# Antibody design against the Ogataea molybdopterin synthase sulfur carrier subunit

The antibody covered a mixed surface on the molybdopterin synthase sulfur carrier subunit from Ogataea: strands bearing hydrophobic side chains, a helical stretch with an exposed lysine, and the loops around them.

Target sequence: MVAVAIEYFGPAKTYTNGVAHERVELTEPATLNTLIQHVGRSYSSEFAQYIVSSCGVVVNEDYVETERIGIEFFGKNIALQSGDVVGIIPPVSSG

Starting Fv: VH: EVQLVESGGGLVQPGGSLRLSCAASGLTSSSNYRSWVRQAPGKGLEWVSVFVYRIATDNADSVKGRFTISRDNSKNTLYLQMNSLRAEDTAVYYCARYSGDQAMDVWGQGTTVTVSS VL: DIQMTQSPSSLSASVGDRVTITCRASQSIGNNLNWYQQKPGKAPKLLIYAASNLESGVPSRFSGSGSGTDFTLTISSLQPEDFAIYYCQEDGQYSYSGTFGPGTKVDIK

In silico complex, binder last:
């Protein structure tokens, strides 16, 4: 088990009903992909798709570049370790 | 310990421009989630603008189209470019950073902007 | 945008009094509410985050409670250094905005 923290910024909290951060335990191998799929099961598949298609992601405050082809490929090569902090940062809505 | 220092305030005529700076320093300082908050004389606190990890920025409706927040890519300095200034923009401008719990746990001492003829 | 109100707008109290300040959000914000103290000529200081958590270094006489739309800051025994203006702030559930309440001034009686 790999224990990570996830932080939800701004409009992401609409999908989490106001939860701003939480601790998540992941089975190995733990990757950004497995974390986002866990988020989809915990809240909604719509939220997982929103993260993959539209949100910026940081790991330990460093911006992550990853392919946004679909949830199956998102963050697949980005390994997570216990104590990592992942941030979910939606785009600004124009309105 | 993280410290924030604002600069760039001053007296400017209506319609003018100023650029405020917020320099972050400290042994463990990396402040990628910061905001500008202003306070007009004798008034309350008003959120103005936010910068979120190079990924997102947003501005209060009262300053949209006139104010732009940005960061020096290689430095811990956040900027607020203020254009088309109006008398109601007169305030002390604070820079603040957000904690992991999304509260403003570090504030600068503020820089004063006065917009008057 | 979320609108924030505070009550009362001002109050006078004596050292040792129990002081209660309320804050209301126009929509539910869960526990995403912060409290700040501001003294004249100084920057605000964080007191309470996530509605009820005491910031490190803040005296235990300060406490926060509430969730959803209604929140309370309590000072159990007012001290001379507590005379200030207190602001609540929602920390953005629907947008990146962080709207402050109008403030409550606590004056010496």
């Amino acid at each position: 088990m790999v224990a990570v923290a996830i932080e939800y910024f701004g409009p992401a909290k609409t999908y989490t009903n106001g939860v701003a951060h939480e601790r998540v335990e992941l089975t190995e191998p733990a990757t950004l992909n497995t974390l986002i799929q866990h988020v989809g099961r915990s809240y909604s598949s719509e939220f997982a798709q929103y993260i993959v298609s539209s949100c910026g992601v940081v790991v330990n405050e460093d911006y992550v570049e990853t392919e946004r082809i679909g949830i199956e490929f998102f963050g697949k090569n980005i390994a997570l370790q216990s104590g990592d902090v992942v941030g979910i940062i939606p785009p600004v809505s124009s309105g | 310990e993280v410290q924030l220092v604002e600069s760039g305030g001053g007296l400017v005529q209506p319609g003018g421009s100023l650029r405020l700076s917020c320099a972050a320093s400290g042994l463990t300082s990396s402040s990628n989630y910061r905001s500008w908050v202003r306070q007009a004389p004798g008034k309350g606190l008003e959120w103005v603008s936010v910068f979120v990890y190079r990924i997102a920025t947003d501005n209060a409706d009262s300053v949209k189209g006139r104010f732009t927040i940005s960061r020096d890519n290689s430095k811990n300095t956040l900027y607020l470019q203020m254009n088309s200034l109006r008398a109601e923009d007169t305030a002390v401008y604070y820079c603040a950073r957000y904690s992991g719990d999304q509260a403003m746990d570090v504030w600068g001492q503020g820089t004063t902007v006065t917009v008057s003829s | 945008d979320i609108q924030m109100t505070q009550s009362p707008s001002s109050l006078s109290a004596s050292v040792g009094d129990r002081v209660t300040i309320t804050c209301r959000a126009s929509q539910s914000i869960g526990n995403n509410l912060n409290w700040y103290q501001q003294k004249p000529g100084k920057a605000p200081k964080l007191l309470i985050y996530a509605a009820s958590n005491l910031e490190s270094g803040v005296p235990s006489r300060f406490s926060g409670s509430g969730s959803g739309t209604d929140f309370t800051l309590t000072i159990s025994s007012l001290q001379p250094e507590d005379f200030a203006i207190y602001y609540c702030q929602e920390d953005g559930q629907y947008s990146y905005s962080g709207t402050f309440g109008p403030g409550t001034k606590v004056d010496i009686k």

Numbering is sequential along each chain, and binder residues are marked VH or VL. All structures and binding outcomes described here were computed, and none came from an experiment.

## The VH loops and the target's strands

The first design changed N to Y at VH position 32 and D to Y at VH position 101. Predicted affinity fell below that of the start. VH Y32 packed against target E61 and hydrogen-bonded to it, where asparagine had only grazed it. VH Y101 kept the aspartate's hydrogen bond to target H21 and added packing. These fuller contacts did not explain the decline, and neither change was kept.

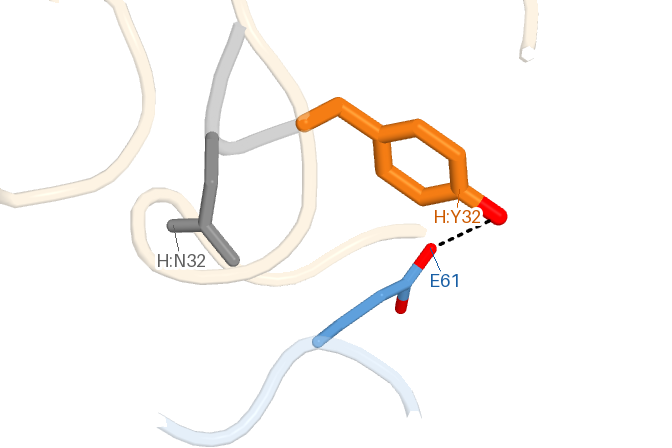
N to Y at VH position 32 beside target E61, with the old side chain gray, the new one orange and the target blue. The close-ups each come from a single predicted structure, whose polar contacts are dashed; a bond that most other predictions lack is treated as absent in the text.

Changing Y to K at VH position 53 was predicted to weaken binding. The tyrosine had lain against target F9, V58, E61 and I89. Lysine formed salt bridges with target E7 and E61 but lost V58, and VL N32 lost its hydrogen bond to the backbone of target G18. Charge pairing apparently could not replace a ring on this largely hydrophobic patch.

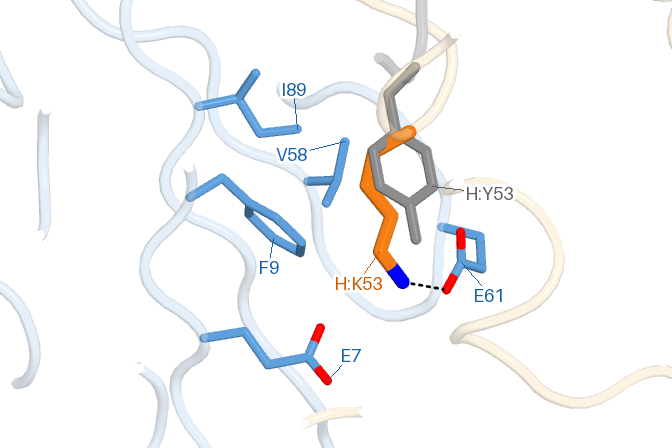
Y to K at VH position 53, with target E7, F9, V58, E61 and I89.

With V to M at VH position 52, the design scored below the start. Valine had rested on target I89, which methionine hardly reached despite its length. A compact, branched side chain probably fitted the space better.

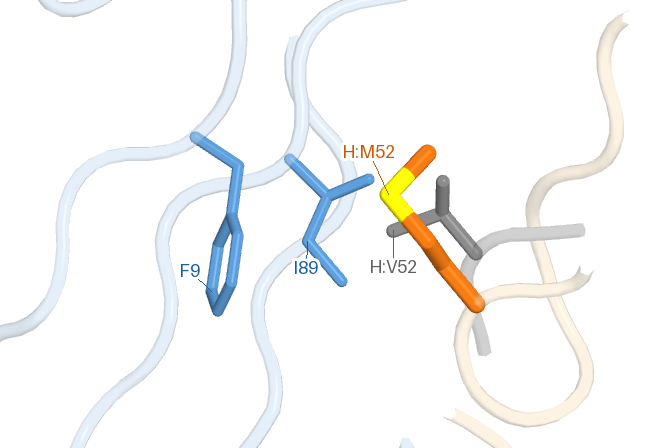
V to M at VH position 52, with target F9 and I89.

S to N at VH position 30 left predicted affinity about the same. Both small polar residues only brushed target E61, and the start remained the best design so far.

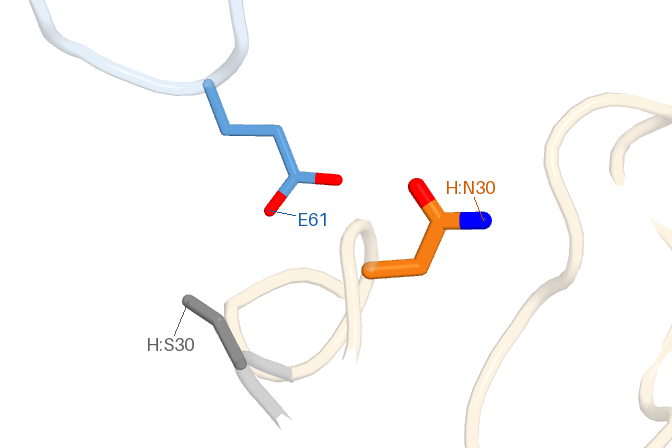
S to N at VH position 30 near target E61, with the old binder superimposed on the new pose.

## CDR-L1 and the loop around target G18

G to Y at VL position 30 raised predicted affinity. Glycine had made no lasting contact, whereas the ring packed against target N17 and G18, plausibly covering loop surface that had been left open. Elsewhere, VH S29 and S30 engaged target E61, VL Q93 hydrogen-bonded to the backbone of target K13, and VH Q102 came away from target F9. The tyrosine was carried forward.

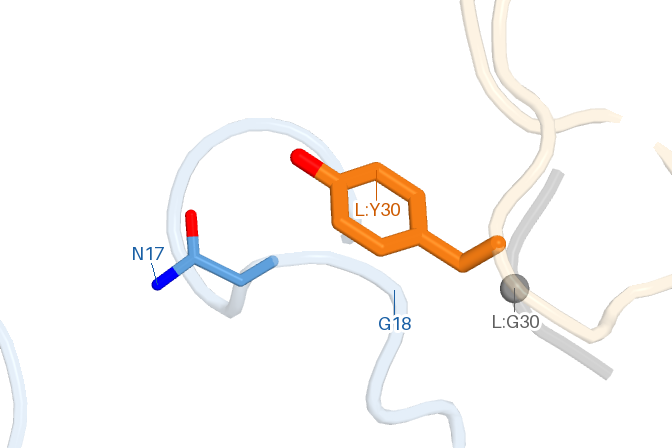
G to Y at VL position 30, with target N17 and G18.

The next design combined R to K at VH position 54 with N to S at VL position 32, and it ranked worse than the best design so far. VH K54 lost the arginine's faint contact with target Y63. VL S32 lost the asparagine's hydrogen bond to the backbone of target G18, and the VL G92 backbone let go of target K13. This design alone could not show which change was responsible.

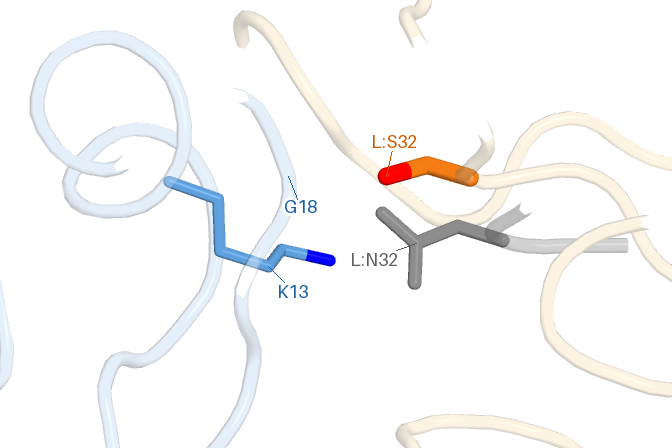
N to S at VL position 32, with target K13 and G18.

Made by itself, N to S at VL position 32 also lowered predicted affinity. The same bonds to target G18 and K13 disappeared, and new contacts from VH Q102 to target G10 and K13 did not compensate. Serine was therefore enough to cause a decline, probably because it was too short to reach the loop backbone. Asparagine stayed.

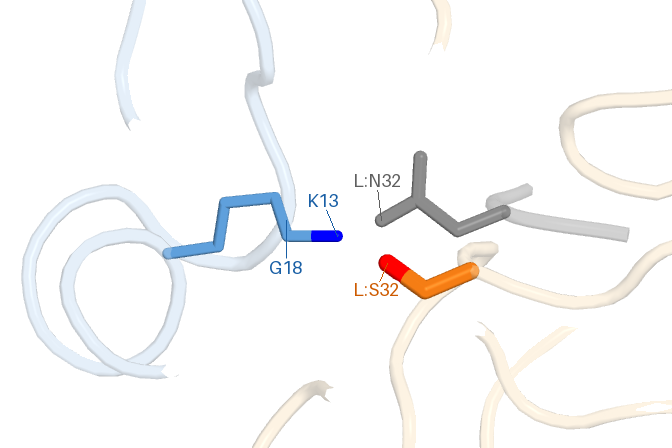
N to S at VL position 32, shown beside target K13 and G18.

## CDR-H3 and CDR-L3 around target K13

G to E at VH position 100, together with Q to H at VH position 102, was predicted to strengthen binding. VH E100 packed against target H21, which glycine had scarcely met. VH Q102 had hydrogen-bonded to target K13 and the backbone of target Y8. Histidine bonded instead to target E7 and K13 while packing against F9, K13 and A20.

An imidazole ring offers both a flat face and polar nitrogens, which may have suited this mixed surface, although neither change was tested alone. Contacts from VH S29 to target E61 and from VL G92 to target K13 were lost. Both changes were carried forward.

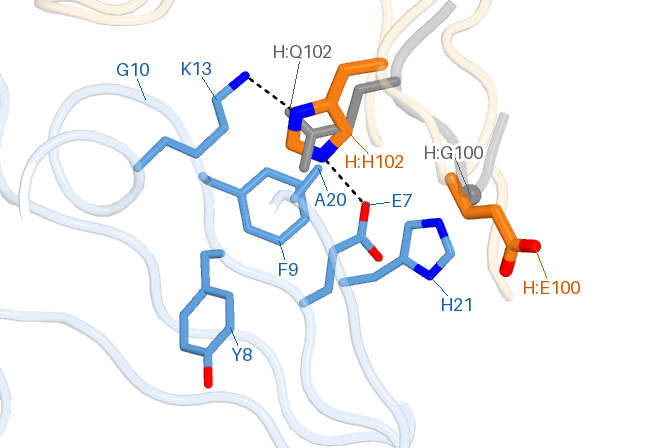
Q to H at VH position 102 and G to E at VH position 100, with target E7, Y8, F9, K13, A20 and H21.

Predicted affinity rose with Q to V at VL position 93. Glutamine had packed against target K13 and bonded to its backbone, while valine only skimmed target G10, P11, K13 and T14. However, VL G92 regained its backbone hydrogen bond to target K13, and VL Y94 settled against target T14. The benefit may thus have come from how the surrounding loop sat. Valine joined the best design so far.

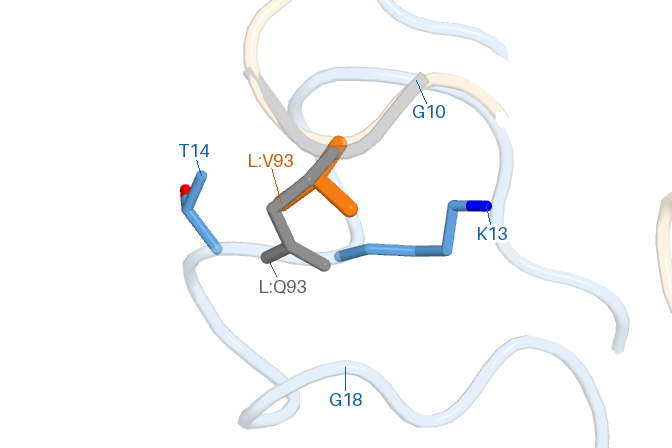
Q to V at VL position 93, with target G10, K13, T14 and G18.

## CDR-H2 and the VL loops

A design carrying A to D at VH position 56 and N to W at VL position 31 ranked about level with the best design so far. Alanine had lightly touched target I89, P90 and V92, whereas aspartate packed against I89 and hydrogen-bonded to target Y63. The tryptophan merely traded a glancing contact with target G18 for one with N17. The added contacts brought no net gain, and neither change was kept.

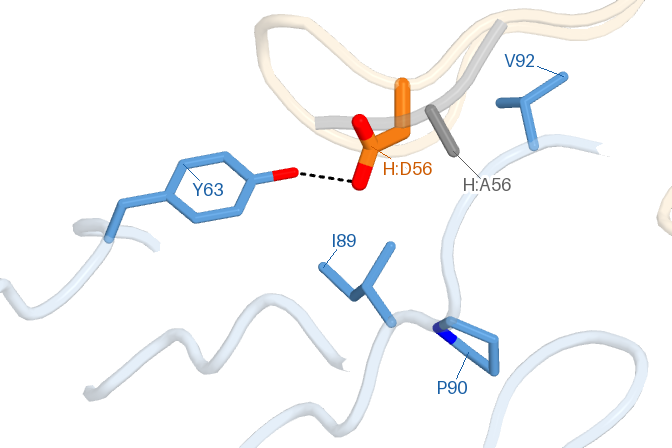
A to D at VH position 56, with target Y63, I89, P90 and V92.

When N to L at VL position 32 was paired with V to Q at VL position 93, predicted affinity was lower. Leucine packed against target K13 and G18 but could not supply the asparagine's hydrogen bonds to them. The restored glutamine contacted target K13 and T14, while VL D91 and G92 lost their backbone bonds to K13 and VL Y94 left T14. Because glutamine had already ranked below valine, the decline could not be assigned to leucine alone.

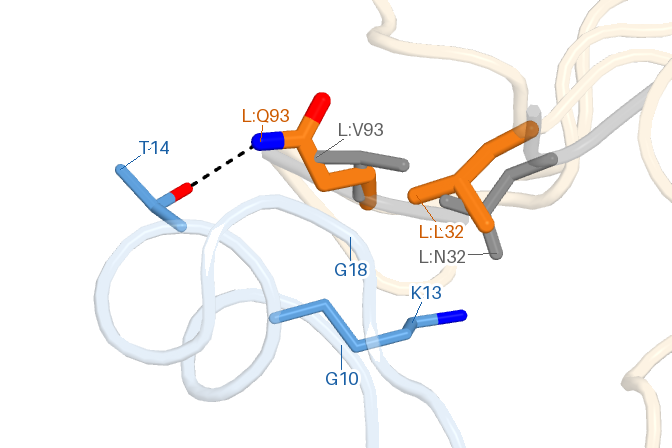
V to Q at VL position 93 and N to L at VL position 32, with target G10, K13, T14 and G18.

Y to T at VH position 53, combined with D to F at VL position 91, scored far below the best design so far. Threonine retained only traces of the tyrosine's packing, at target V58 and I89, and VH V52 and I55 also lost I89. VL F91 kept the backbone hydrogen bond to target K13 but gave up the salt bridge, and VH H102 stopped packing against that lysine. Disturbing both the hydrophobic patch and the lysine's partners may explain the size of the drop.

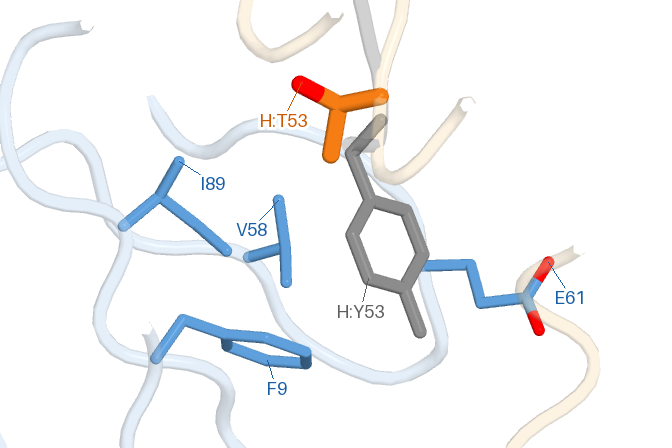
Y to T at VH position 53, with target F9, V58, E61 and I89.

Changing A to L at VH position 56 made little difference to predicted affinity. Leucine reached further than alanine, packing against target I89, P91 and V92, and VH I55 picked up target V58. Meanwhile VL Y96 lost target V92, so gains and losses may have cancelled. Alanine was retained.

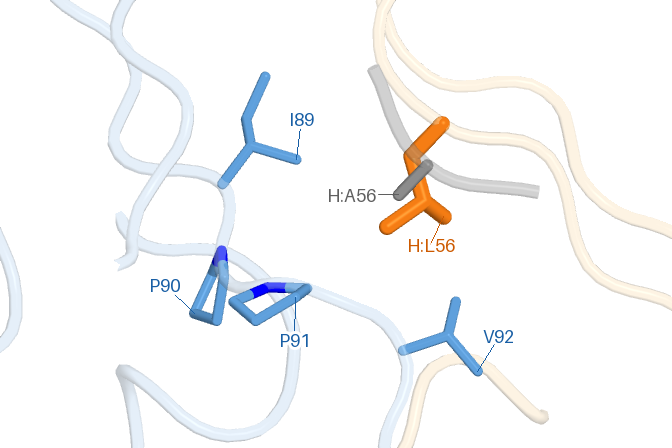
A to L at VH position 56, with target I89, P90, P91 and V92.

## The hydrophobic patch and its rim

The design with T to Y at VH position 28 scored about the same as the best design so far and was not kept. Threonine had been marginally in contact with target E61, and tyrosine found no steady partner, although VH N32 gained packing against E61. The position appeared to lie at the fringe of the site.

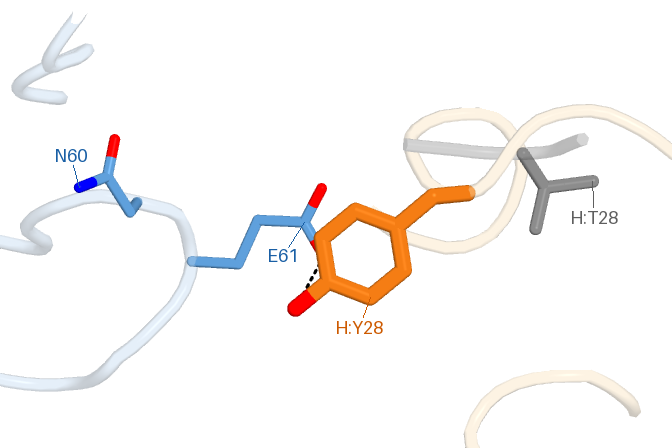
T to Y at VH position 28, with target N60 and E61.

With Y to D at VL position 96, predicted affinity fell sharply. Tyrosine had spread across target F9, G10, P11, I89, P90 and V92 and hydrogen-bonded to the P90 backbone. Aspartate kept only V92, and VH N32 lost a hydrogen bond to target E61. The likely cost was removing a broad ring and leaving a charge beside nonpolar surface.

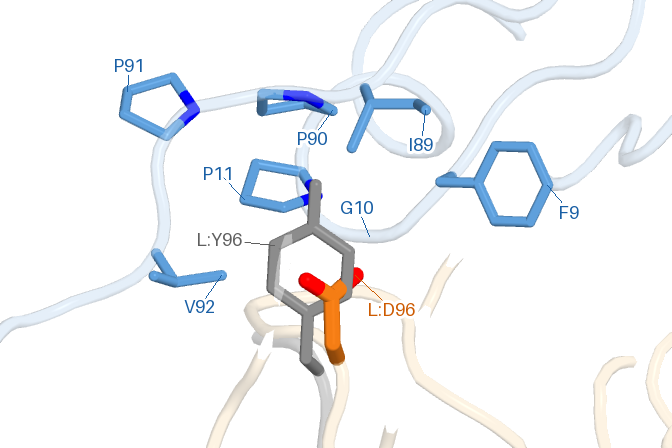
Y to D at VL position 96, with target F9, G10, P11, I89, P90, P91 and V92.

I to N at VH position 55 left the ranking essentially unchanged. Isoleucine had packed against target G56, Y63 and I89, while asparagine only grazed target Y63 and V92. VH V52 also lost target I89, and VL Y96 lost its packing against target P90. New contacts may have offset this: VH Y53 reached target Y63, VH K75 formed a salt bridge with target E61, and VL Y30 met target T14. Isoleucine stayed.

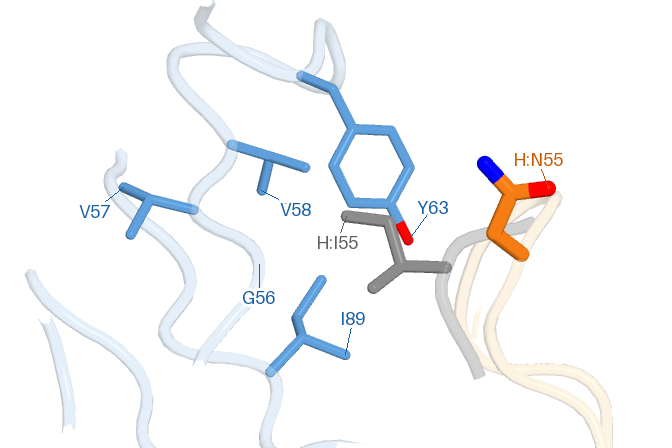
I to N at VH position 55, with target G56, V57, V58, Y63 and I89.

Y to P at VH position 53, made alongside D to E at VH position 58, was predicted to weaken binding. Proline gave up the tyrosine's packing against target F9, V58 and E61 and barely reached I89. Either acidic residue at VH position 58 rested on target V92. The contacts pointed to the missing ring as the likelier cause, though the changes were not separated.

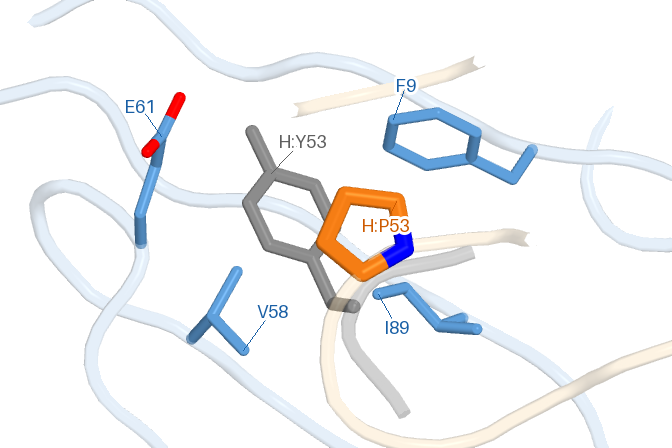
Y to P at VH position 53, with target F9, V58, E61 and I89.

## The whole interface

The best design overall carried G to Y at VL position 30, Q to V at VL position 93, G to E at VH position 100 and Q to H at VH position 102. It ranked far better than the start, and its interface was predicted with confidence.

Final Fv: VH: EVQLVESGGGLVQPGGSLRLSCAASGLTSSSNYRSWVRQAPGKGLEWVSVFVYRIATDNADSVKGRFTISRDNSKNTLYLQMNSLRAEDTAVYYCARYSEDHAMDVWGQGTTVTVSS VL: DIQMTQSPSSLSASVGDRVTITCRASQSIYNNLNWYQQKPGKAPKLLIYAASNLESGVPSRFSGSGSGTDFTLTISSLQPEDFAIYYCQEDGVYSYSGTFGPGTKVDIK

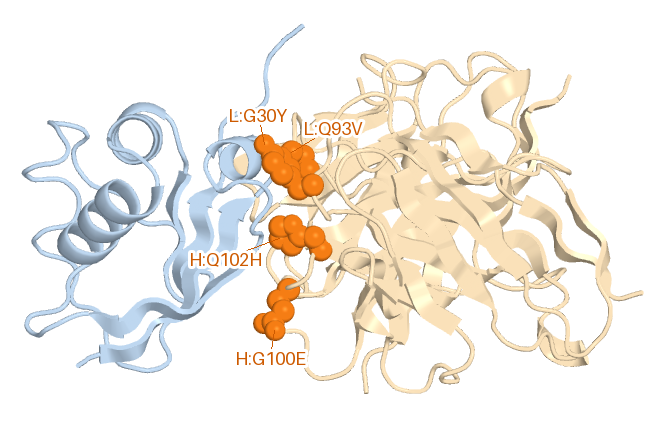
The final complex, with the target pale blue, the binder pale orange and the side chains that differ from the start as orange spheres.

The predictions favored tyrosines at VH position 53 and VL position 96 over the hydrophobic patch around target F9 and I89, supported by a compact valine at VH position 52. Around target K13 they favored polar partners: asparagine at VL position 32, the backbone of CDR-L3 and probably aspartate at VL position 91. Valine was preferred to glutamine at VL position 93, even with less direct contact. They also favored tyrosine at VL position 30 against target N17 and G18, and VH E100 with H102 as a pair.

The changes to avoid, by these predictions, were replacing either central tyrosine, putting methionine at VH position 52 and removing the hydrogen bonds of VL N32. The changes tried at VH positions 28, 30, 55 and 56 and at VL position 31 offered little, and an extra hydrogen bond or salt bridge did not reliably mean higher predicted affinity.